Interviewer: The binder covers a patch of helices, strands and loops on PHYC_00825, a UPF0235 protein from Phycisphaerae.
The target sequence: MRVKIEEEAKSRGSPPACRLSVKVVPGSRKSQIVGVLGDRLKIKVAAPPEDGRANRAMCELLAGALGISSRGVSVIAGLTHPEKTVRVEGLTGPQVRTRLGV
The starting antibody Fv: VH: QVQLLQGGAGLLKPSETLSLTCAVYGGSFSGYAWSWIRQPPGKGLEWIGEIFSNGYTNYNPSLESRISISVDTSKNQVFLRVRFVTAADTAVYFCSGDDISGDLPRTFDIWGQGTMVTVSS VL: DIVMTQSPLSLPVTPGEPASISCRSSQSFLNGVPSNNLVWYLQKPGQAPHLLIYLASTRFSGVPGRFSGSGSGTDFTLKISRVEVEDVGVYYCMQHFLGIFTFGQGTKLEIK

Co-folded model of the target and the binder:
Amino acid sequence: MRVKIEEEAKSRGSPPACRLSVKVVPGSRKSQIVGVLGDRLKIKVAAPPEDGRANRAMCELLAGALGISSRGVSVIAGLTHPEKTVRVEGLTGPQVRTRLGV
Amino acid sequence: QVQLLQGGAGLLKPSETLSLTCAVYGGSFSGYAWSWIRQPPGKGLEWIGEIFSNGYTNYNPSLESRISISVDTSKNQVFLRVRFVTAADTAVYFCSGDDISGDLPRTFDIWGQGTMVTVSS
Amino acid sequence: DIVMTQSPLSLPVTPGEPASISCRSSQSFLNGVPSNNLVWYLQKPGQAPHLLIYLASTRFSGVPGRFSGSGSGTDFTLKISRVEVEDVGVYYCMQHFLGIFTFGQGTKLEIK
């Protein structure tokens, strides 16, 4: 089962964007991308599931793995739920897939 | 055609900091991810880490605490620093480029000539 | 972490004969879909490695047709249909997963 990455419908003149399905697992000292669980990217986040800080830390981690600014990575669904949808701005779905190796 | 030219010190004492440079000529700097890869004498390749043109890095977790990779985009240069070296850091160090501007899979299609680094015992 | 295991580690061949190198990825033991971007490199004596094959089976530009790659999932193979003296060197497989690049141990191809 492949990680779910859905491209957004393209507007004229806008940069590409896509939506990445993730699963957050709590309770380590270090935030890291740890694998794949079903169609979701599995991510450990060091903070408790307090969505302000934990969500920002996750987005910064993903931006690093993708080689883009963290401003282009945001949680758009599941703000307080372990299953989240993350919007990635500036990369196509295939680019996200190749940069993550998924 | 992109070419990589390596420079930096080759002989170190234990606990010193290894510093290497990789100069990029003849192509787009910003469309590539740049990696450092090392090879101890008679042994295999070990990926050290990568940097994107915006300064973002990914490091080999086994080496992460001692490594710093940086770029100077104004001079098209990539740098590697390895702190607190030991004899185990003796290796040939390569810089390498990966074209990430398109949808192509990740590969290392451009390599520098390699720099032999020896850490005395 | 992903481990890439190559076999054999040493491969003496007679020129004109075929050669086959295996690479096995531990990635299928992770909870996820294995990458199909298995990459092969050749490092000739005294040189940096150079790209041979990517996506398990796609030859890089300028690579002779005697090189072929196959496999999927966790098991991959590089074949040389007829070894030439210029093919001497160390062959490495590689995968990229979750921001980490991992090489196999290498297979040294030598002329008998």
What lies against what?

Designer: VH covers the stretch from Ala63 to Gly67 and the helix around Thr98, while VL covers the strand from Ile33 to Val36 and both chain ends. Numbering is sequential along each chain, and antibody residues carry VH or VL; the rest are the target's. Every structure and binding outcome here is computed, not measured. Each design edits the parent, the best so far.

Interviewer: VH Arg106, in CDR-H3, packs against Thr98. How does arginine 106 to leucine affect affinity?

Designer: Predicted affinity falls sharply. The model cannot place this design with confidence, which suggests that the spot needs arginine's reach or charge.

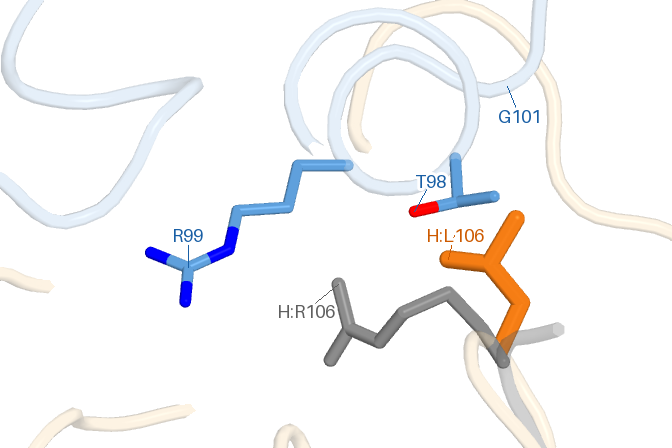
VH arginine 106 to leucine, overlaid on the parent's pose near Thr98 and Arg99, with the old side chain gray, the new one orange and target residues blue. These views use one predicted model apiece and draw its polar contacts as dashes; the description keeps to bonds found in a majority of the models.

Interviewer: VL His96, in CDR-L3, rests on Leu100. Up, down or flat after histidine 96 to phenylalanine?

Designer: Flat, by prediction. The ring meets Arg99, Leu100 and Gly101, and VL Gly99 gains a backbone hydrogen bond with Leu100, apparently to no net benefit.

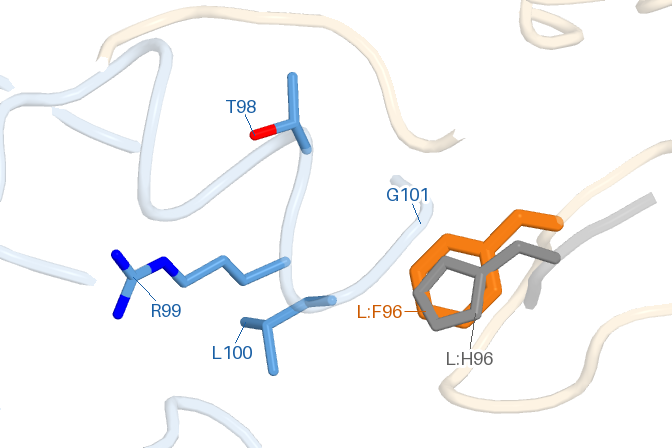
VL histidine 96 to phenylalanine, beside Arg99, Leu100 and Gly101.

Interviewer: Would VL histidine 96 to tyrosine bind any differently from the parent?

Designer: Yes, more weakly in the model. Tyrosine hydrogen-bonds to the Arg99 backbone and touches Gly101, but leaves Leu100. Since phenylalanine is tolerated, accommodating the hydroxyl may be the cost.

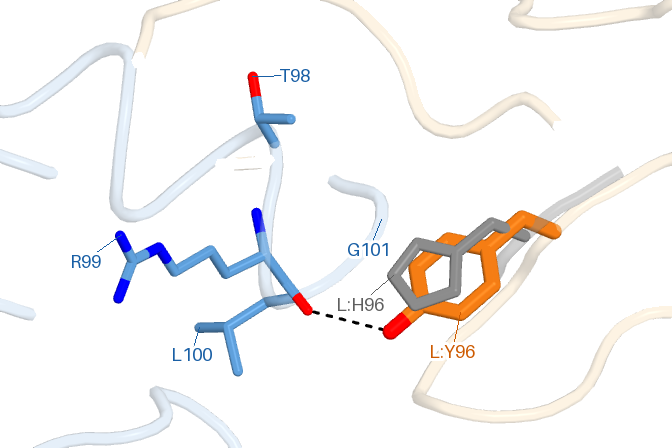
VL histidine 96 to tyrosine, beside Arg99, Leu100 and Gly101.

Interviewer: VL Gly99 only grazes Leu100. Which way does binding move with glycine 99 to valine?

Designer: Strongly upward in the prediction, and this becomes the parent. Valine packs against Leu100, taking over from VL His96, and their backbones hydrogen-bond. VH also gains hydrogen bonds to Ala65 and Thr92. Valine probably stiffens the loop while covering a hydrophobic side chain.

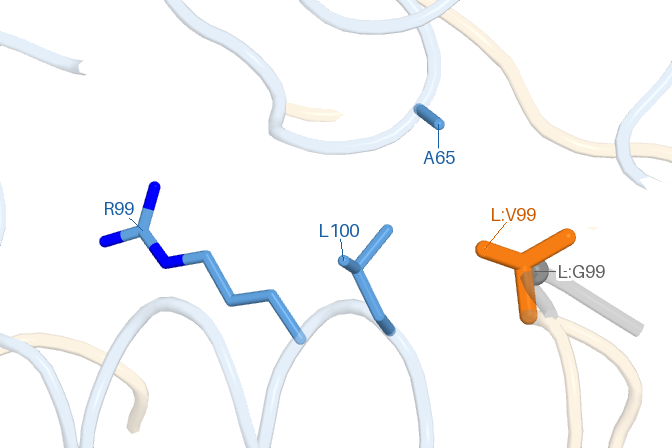
VL glycine 99 to valine, with Ala65, Arg99 and Leu100.

Interviewer: VL Gly32, in CDR-L1, brushes Val36. What is the effect of glycine 32 to glutamate?

Designer: No discernible effect is predicted. Glutamate merely skims Met1 and Val36, so its charge probably stays in solvent.

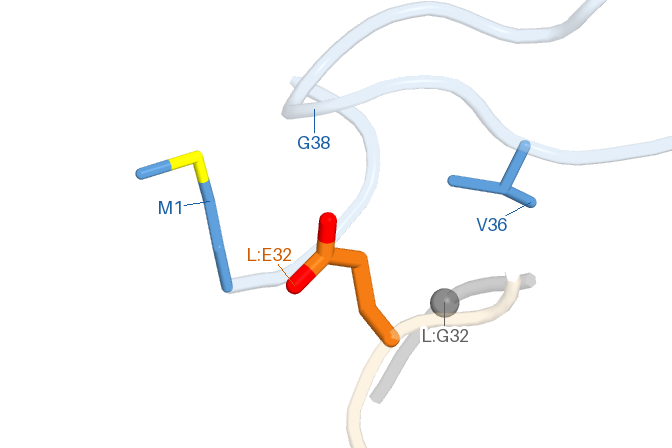
VL glycine 32 to glutamate, near Met1 and Val36.

Interviewer: VH Asn58, in CDR-H2, hydrogen-bonds to the Ala65 backbone. Up, down or flat for asparagine 58 to threonine?

Designer: Computed binding is flat. Threonine hardly reaches Ala65, though VH Phe52 now packs there. The hydrogen bond seems dispensable, or compensated.

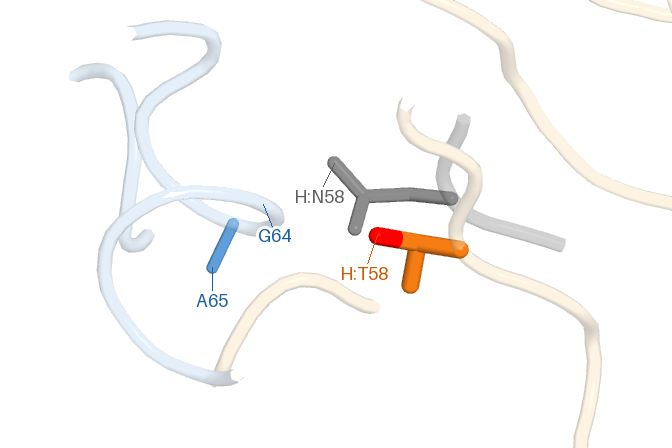
VH asparagine 58 to threonine, near Gly64 and Ala65.

Interviewer: VL Leu98 sits on Ile33 and Gly35, with backbone hydrogen bonds to Leu100 and Gly101. Would leucine 98 to tyrosine change binding?

Designer: Yes, it is predicted to be much weaker. The ring adds contacts with Val36 and Val102, but the Gly101 bond goes and VL Val99 stops packing on Leu100. The extra bulk probably displaces the loop.

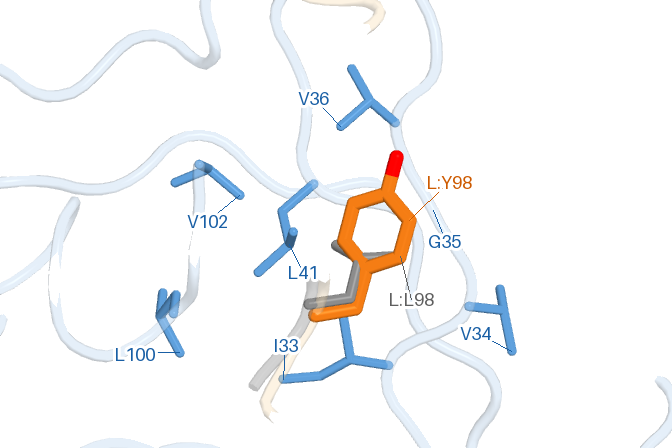
VL leucine 98 to tyrosine, among Ile33, Gly35, Val36, Leu100 and Val102.

Interviewer: VL Phe97 lies against Val36. Where does phenylalanine 97 to lysine take binding?

Designer: Downward, in the model. Lysine leaves Val36 and just brushes Leu100 and Gly101. VL Val33 picks up Val36, but apparently cannot replace the ring's hydrophobic cover.

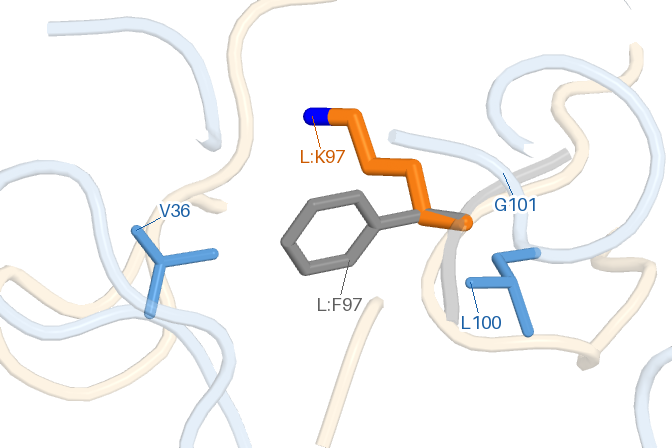
VL phenylalanine 97 to lysine, with Val36, Leu100 and Gly101.

Interviewer: Back to VL Leu98, on Ile33 and Gly35. What does leucine 98 to histidine do to affinity?

Designer: Expected affinity drops steeply, and no reliable binding arrangement emerges. A polar ring likely suits this nonpolar site poorly.

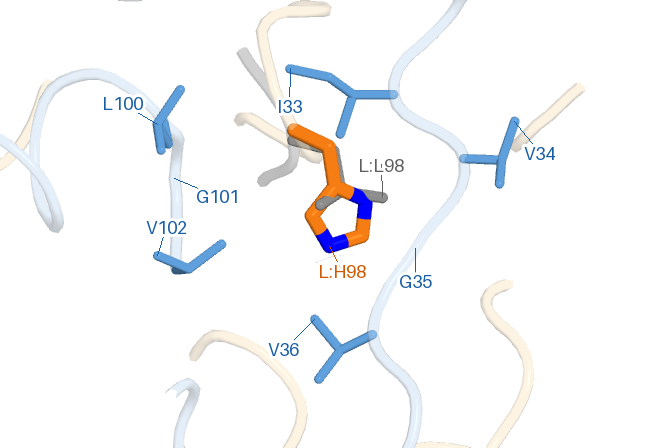
VL leucine 98 to histidine, near Ile33, Gly35 and Leu100.

Interviewer: VH Asp103 hydrogen-bonds to Thr92 and touches Pro94. Aspartate 103 to glutamine: up, down or flat?

Designer: Flat, as modelled. Glutamine gives up the bond and lies against Pro94 and Gln95, so neither that bond nor the charge looks essential.

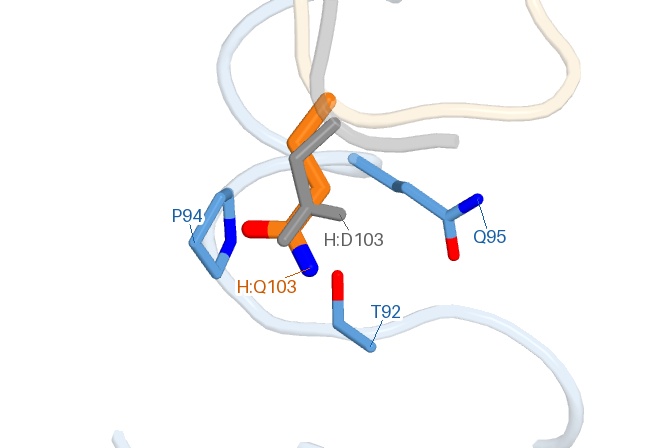
VH aspartate 103 to glutamine, with Thr92, Pro94 and Gln95.

Interviewer: VH Phe52 packs against Leu66 and Gly67. Would phenylalanine 52 to tyrosine bind differently?

Designer: Yes, more strongly by prediction, so it becomes the parent. The ring keeps both contacts and adds a hydrogen bond to the Ala65 backbone. Helix ends often expose carbonyls, which may explain why a hydroxyl suits this spot.

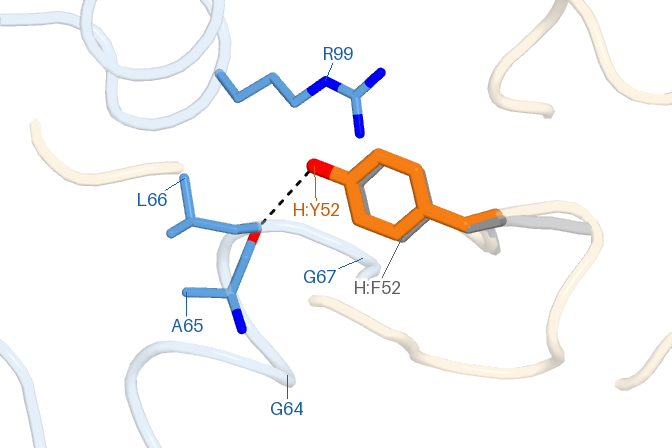
VH phenylalanine 52 to tyrosine, beside Ala65, Leu66 and Gly67.

Interviewer: VL Leu98 still rests on Ile33 and Gly35. Which direction does binding go with leucine 98 to phenylalanine?

Designer: Downward, the model says. The ring also reaches Val36 and Val102, and the backbone bonds to both Leu100 and Gly101, but VL Phe97 loses Val36. Even a nonpolar ring seems to crowd its neighbours here.

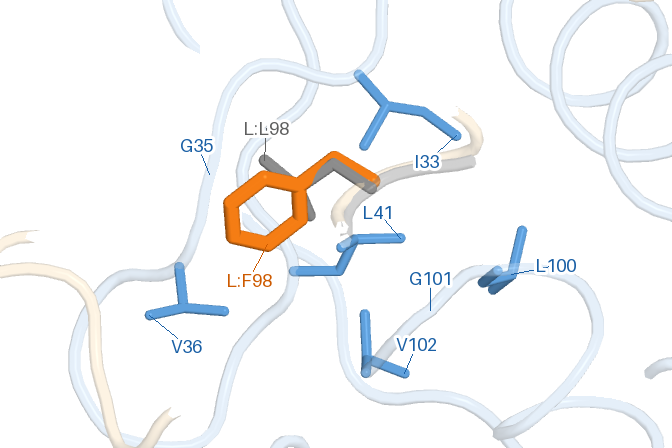
VL leucine 98 to phenylalanine, among Ile33, Gly35, Val36 and Val102.

Interviewer: VH Asn58 holds its bond to the Ala65 backbone. What is the effect of asparagine 58 to histidine?

Designer: Predicted affinity decreases. Histidine bonds to the backbones of both Gly64 and Ala65, while VL His96 loses Arg99. The contacts don't clearly explain the decline, though with threonine tolerated, size may matter.

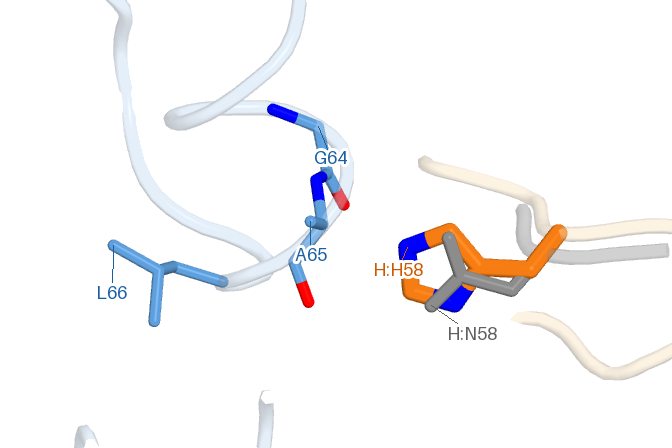
VH asparagine 58 to histidine, beside Gly64 and Ala65.

Interviewer: VH Ser101 scarcely touches Gln95. Up, down or flat after serine 101 to tyrosine?

Designer: Down, by prediction. Tyrosine finds no lasting partner on the target, and VH Asn58 loses its Ala65 bond. The cost may be indirect, through the shape of CDR-H3.

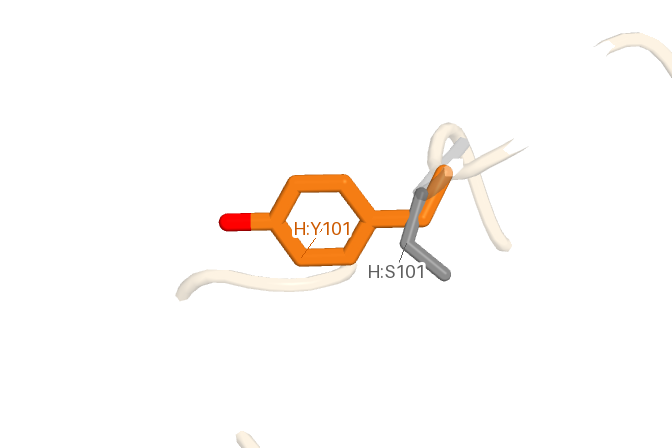
VH serine 101 to tyrosine, with no target residue close enough to draw.

Interviewer: VH Tyr52 bonds to the Ala65 backbone and covers Leu66 and Gly67. Would tyrosine 52 to histidine bind differently?

Designer: Yes, far more weakly in the model. Histidine only grazes Gly64, Ala65 and Gly67, and VH Asn54 loses its bond to the Gly67 backbone. The larger ring, which phenylalanine also has, probably steadies CDR-H2.

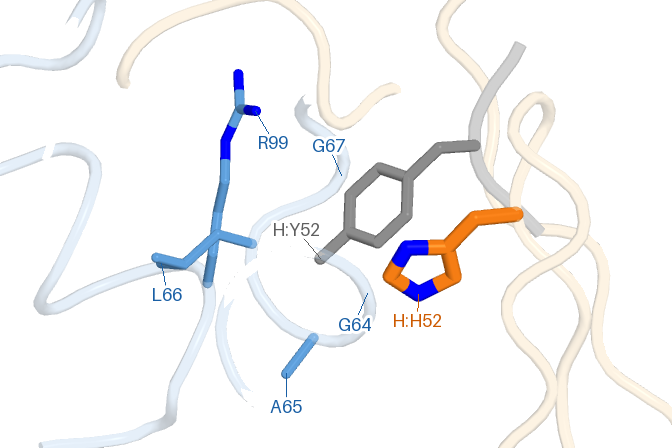
VH tyrosine 52 to histidine, near Ala65, Leu66 and Gly67.

Interviewer: VH Tyr56 lies across Gly64, Gly67 and Ile68. Which way does binding move with tyrosine 56 to asparagine?

Designer: Upward in the prediction, making this the parent. Asparagine stays against both glycines and hydrogen-bonds to the backbones of Ala63 and Ile68. Its small amide likely matches this exposed backbone better, outweighing a bond lost between VH Gly102 and Gln95.

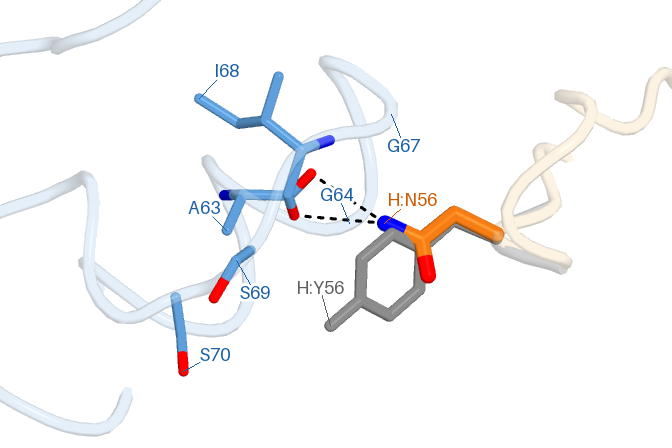
VH tyrosine 56 to asparagine, with Ala63, Gly64, Gly67 and Ile68.

Interviewer: VL Leu98 packs on Ile33 and Gly35 and bonds to the Leu100 backbone. How does leucine 98 to threonine affect affinity?

Designer: Computed affinity falls a long way, with no trustworthy placement on the target. Threonine is probably too short and polar to fill leucine's place.

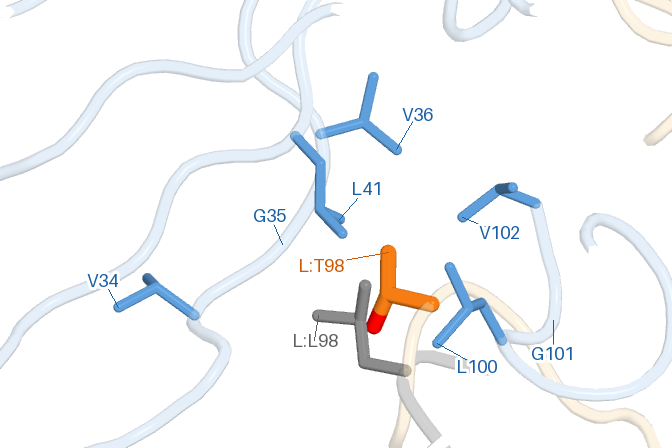
VL leucine 98 to threonine, near Gly35, Val36 and Leu100.

Interviewer: Which design comes out best overall?

Designer: The one combining VL glycine 99 to valine, VH phenylalanine 52 to tyrosine and VH tyrosine 56 to asparagine. It is predicted to bind far better than the start, with a confidently modelled interface.
Its sequence: VH: QVQLLQGGAGLLKPSETLSLTCAVYGGSFSGYAWSWIRQPPGKGLEWIGEIYSNGNTNYNPSLESRISISVDTSKNQVFLRVRFVTAADTAVYFCSGDDISGDLPRTFDIWGQGTMVTVSS VL: DIVMTQSPLSLPVTPGEPASISCRSSQSFLNGVPSNNLVWYLQKPGQAPHLLIYLASTRFSGVPGRFSGSGSGTDFTLKISRVEVEDVGVYYCMQHFLVIFTFGQGTKLEIK

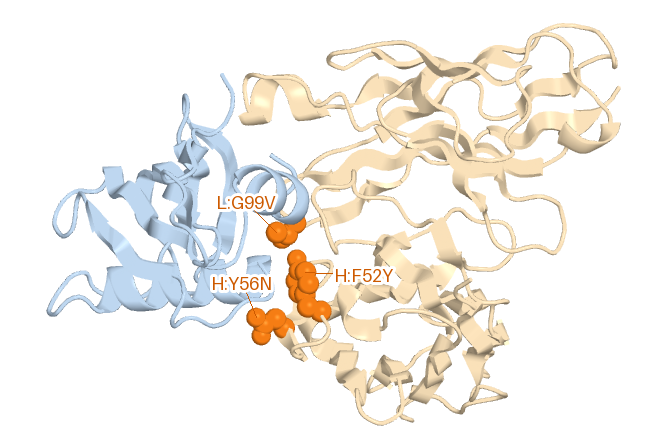
The final complex, with the target pale blue, the binder pale orange and the side chains that differ from the start as orange spheres.

Interviewer: So what does this target want from a binder?

Designer: The predictions favor hydrophobic side chains of the right size in CDR-L3: VL Phe97 on Val36, VL Leu98 on Ile33 and Gly35, and VL Val99 on Leu100, the last two also bonding to the Leu100 backbone. In CDR-H2 they favor hydrogen bonds to the backbone from Ala63 to Ile68, supplied by VH Tyr52 and the small amides of VH Asn54 and Asn56. VH Arg106 is worth keeping on Thr98. VH Glu64 forms a salt bridge with Lys30 and VL Val33 covers Met1 and Arg2, though neither is tested by an edit.

There is some latitude at VL 32 and VH 103. The predictions disfavor rings or threonine at VL 98, lysine at VL 97, histidine at VH 52 or 58, tyrosine at VL 96 or VH 101, and leucine at VH 106. Extra contacts appear to help only when the neighbouring residues keep their fit.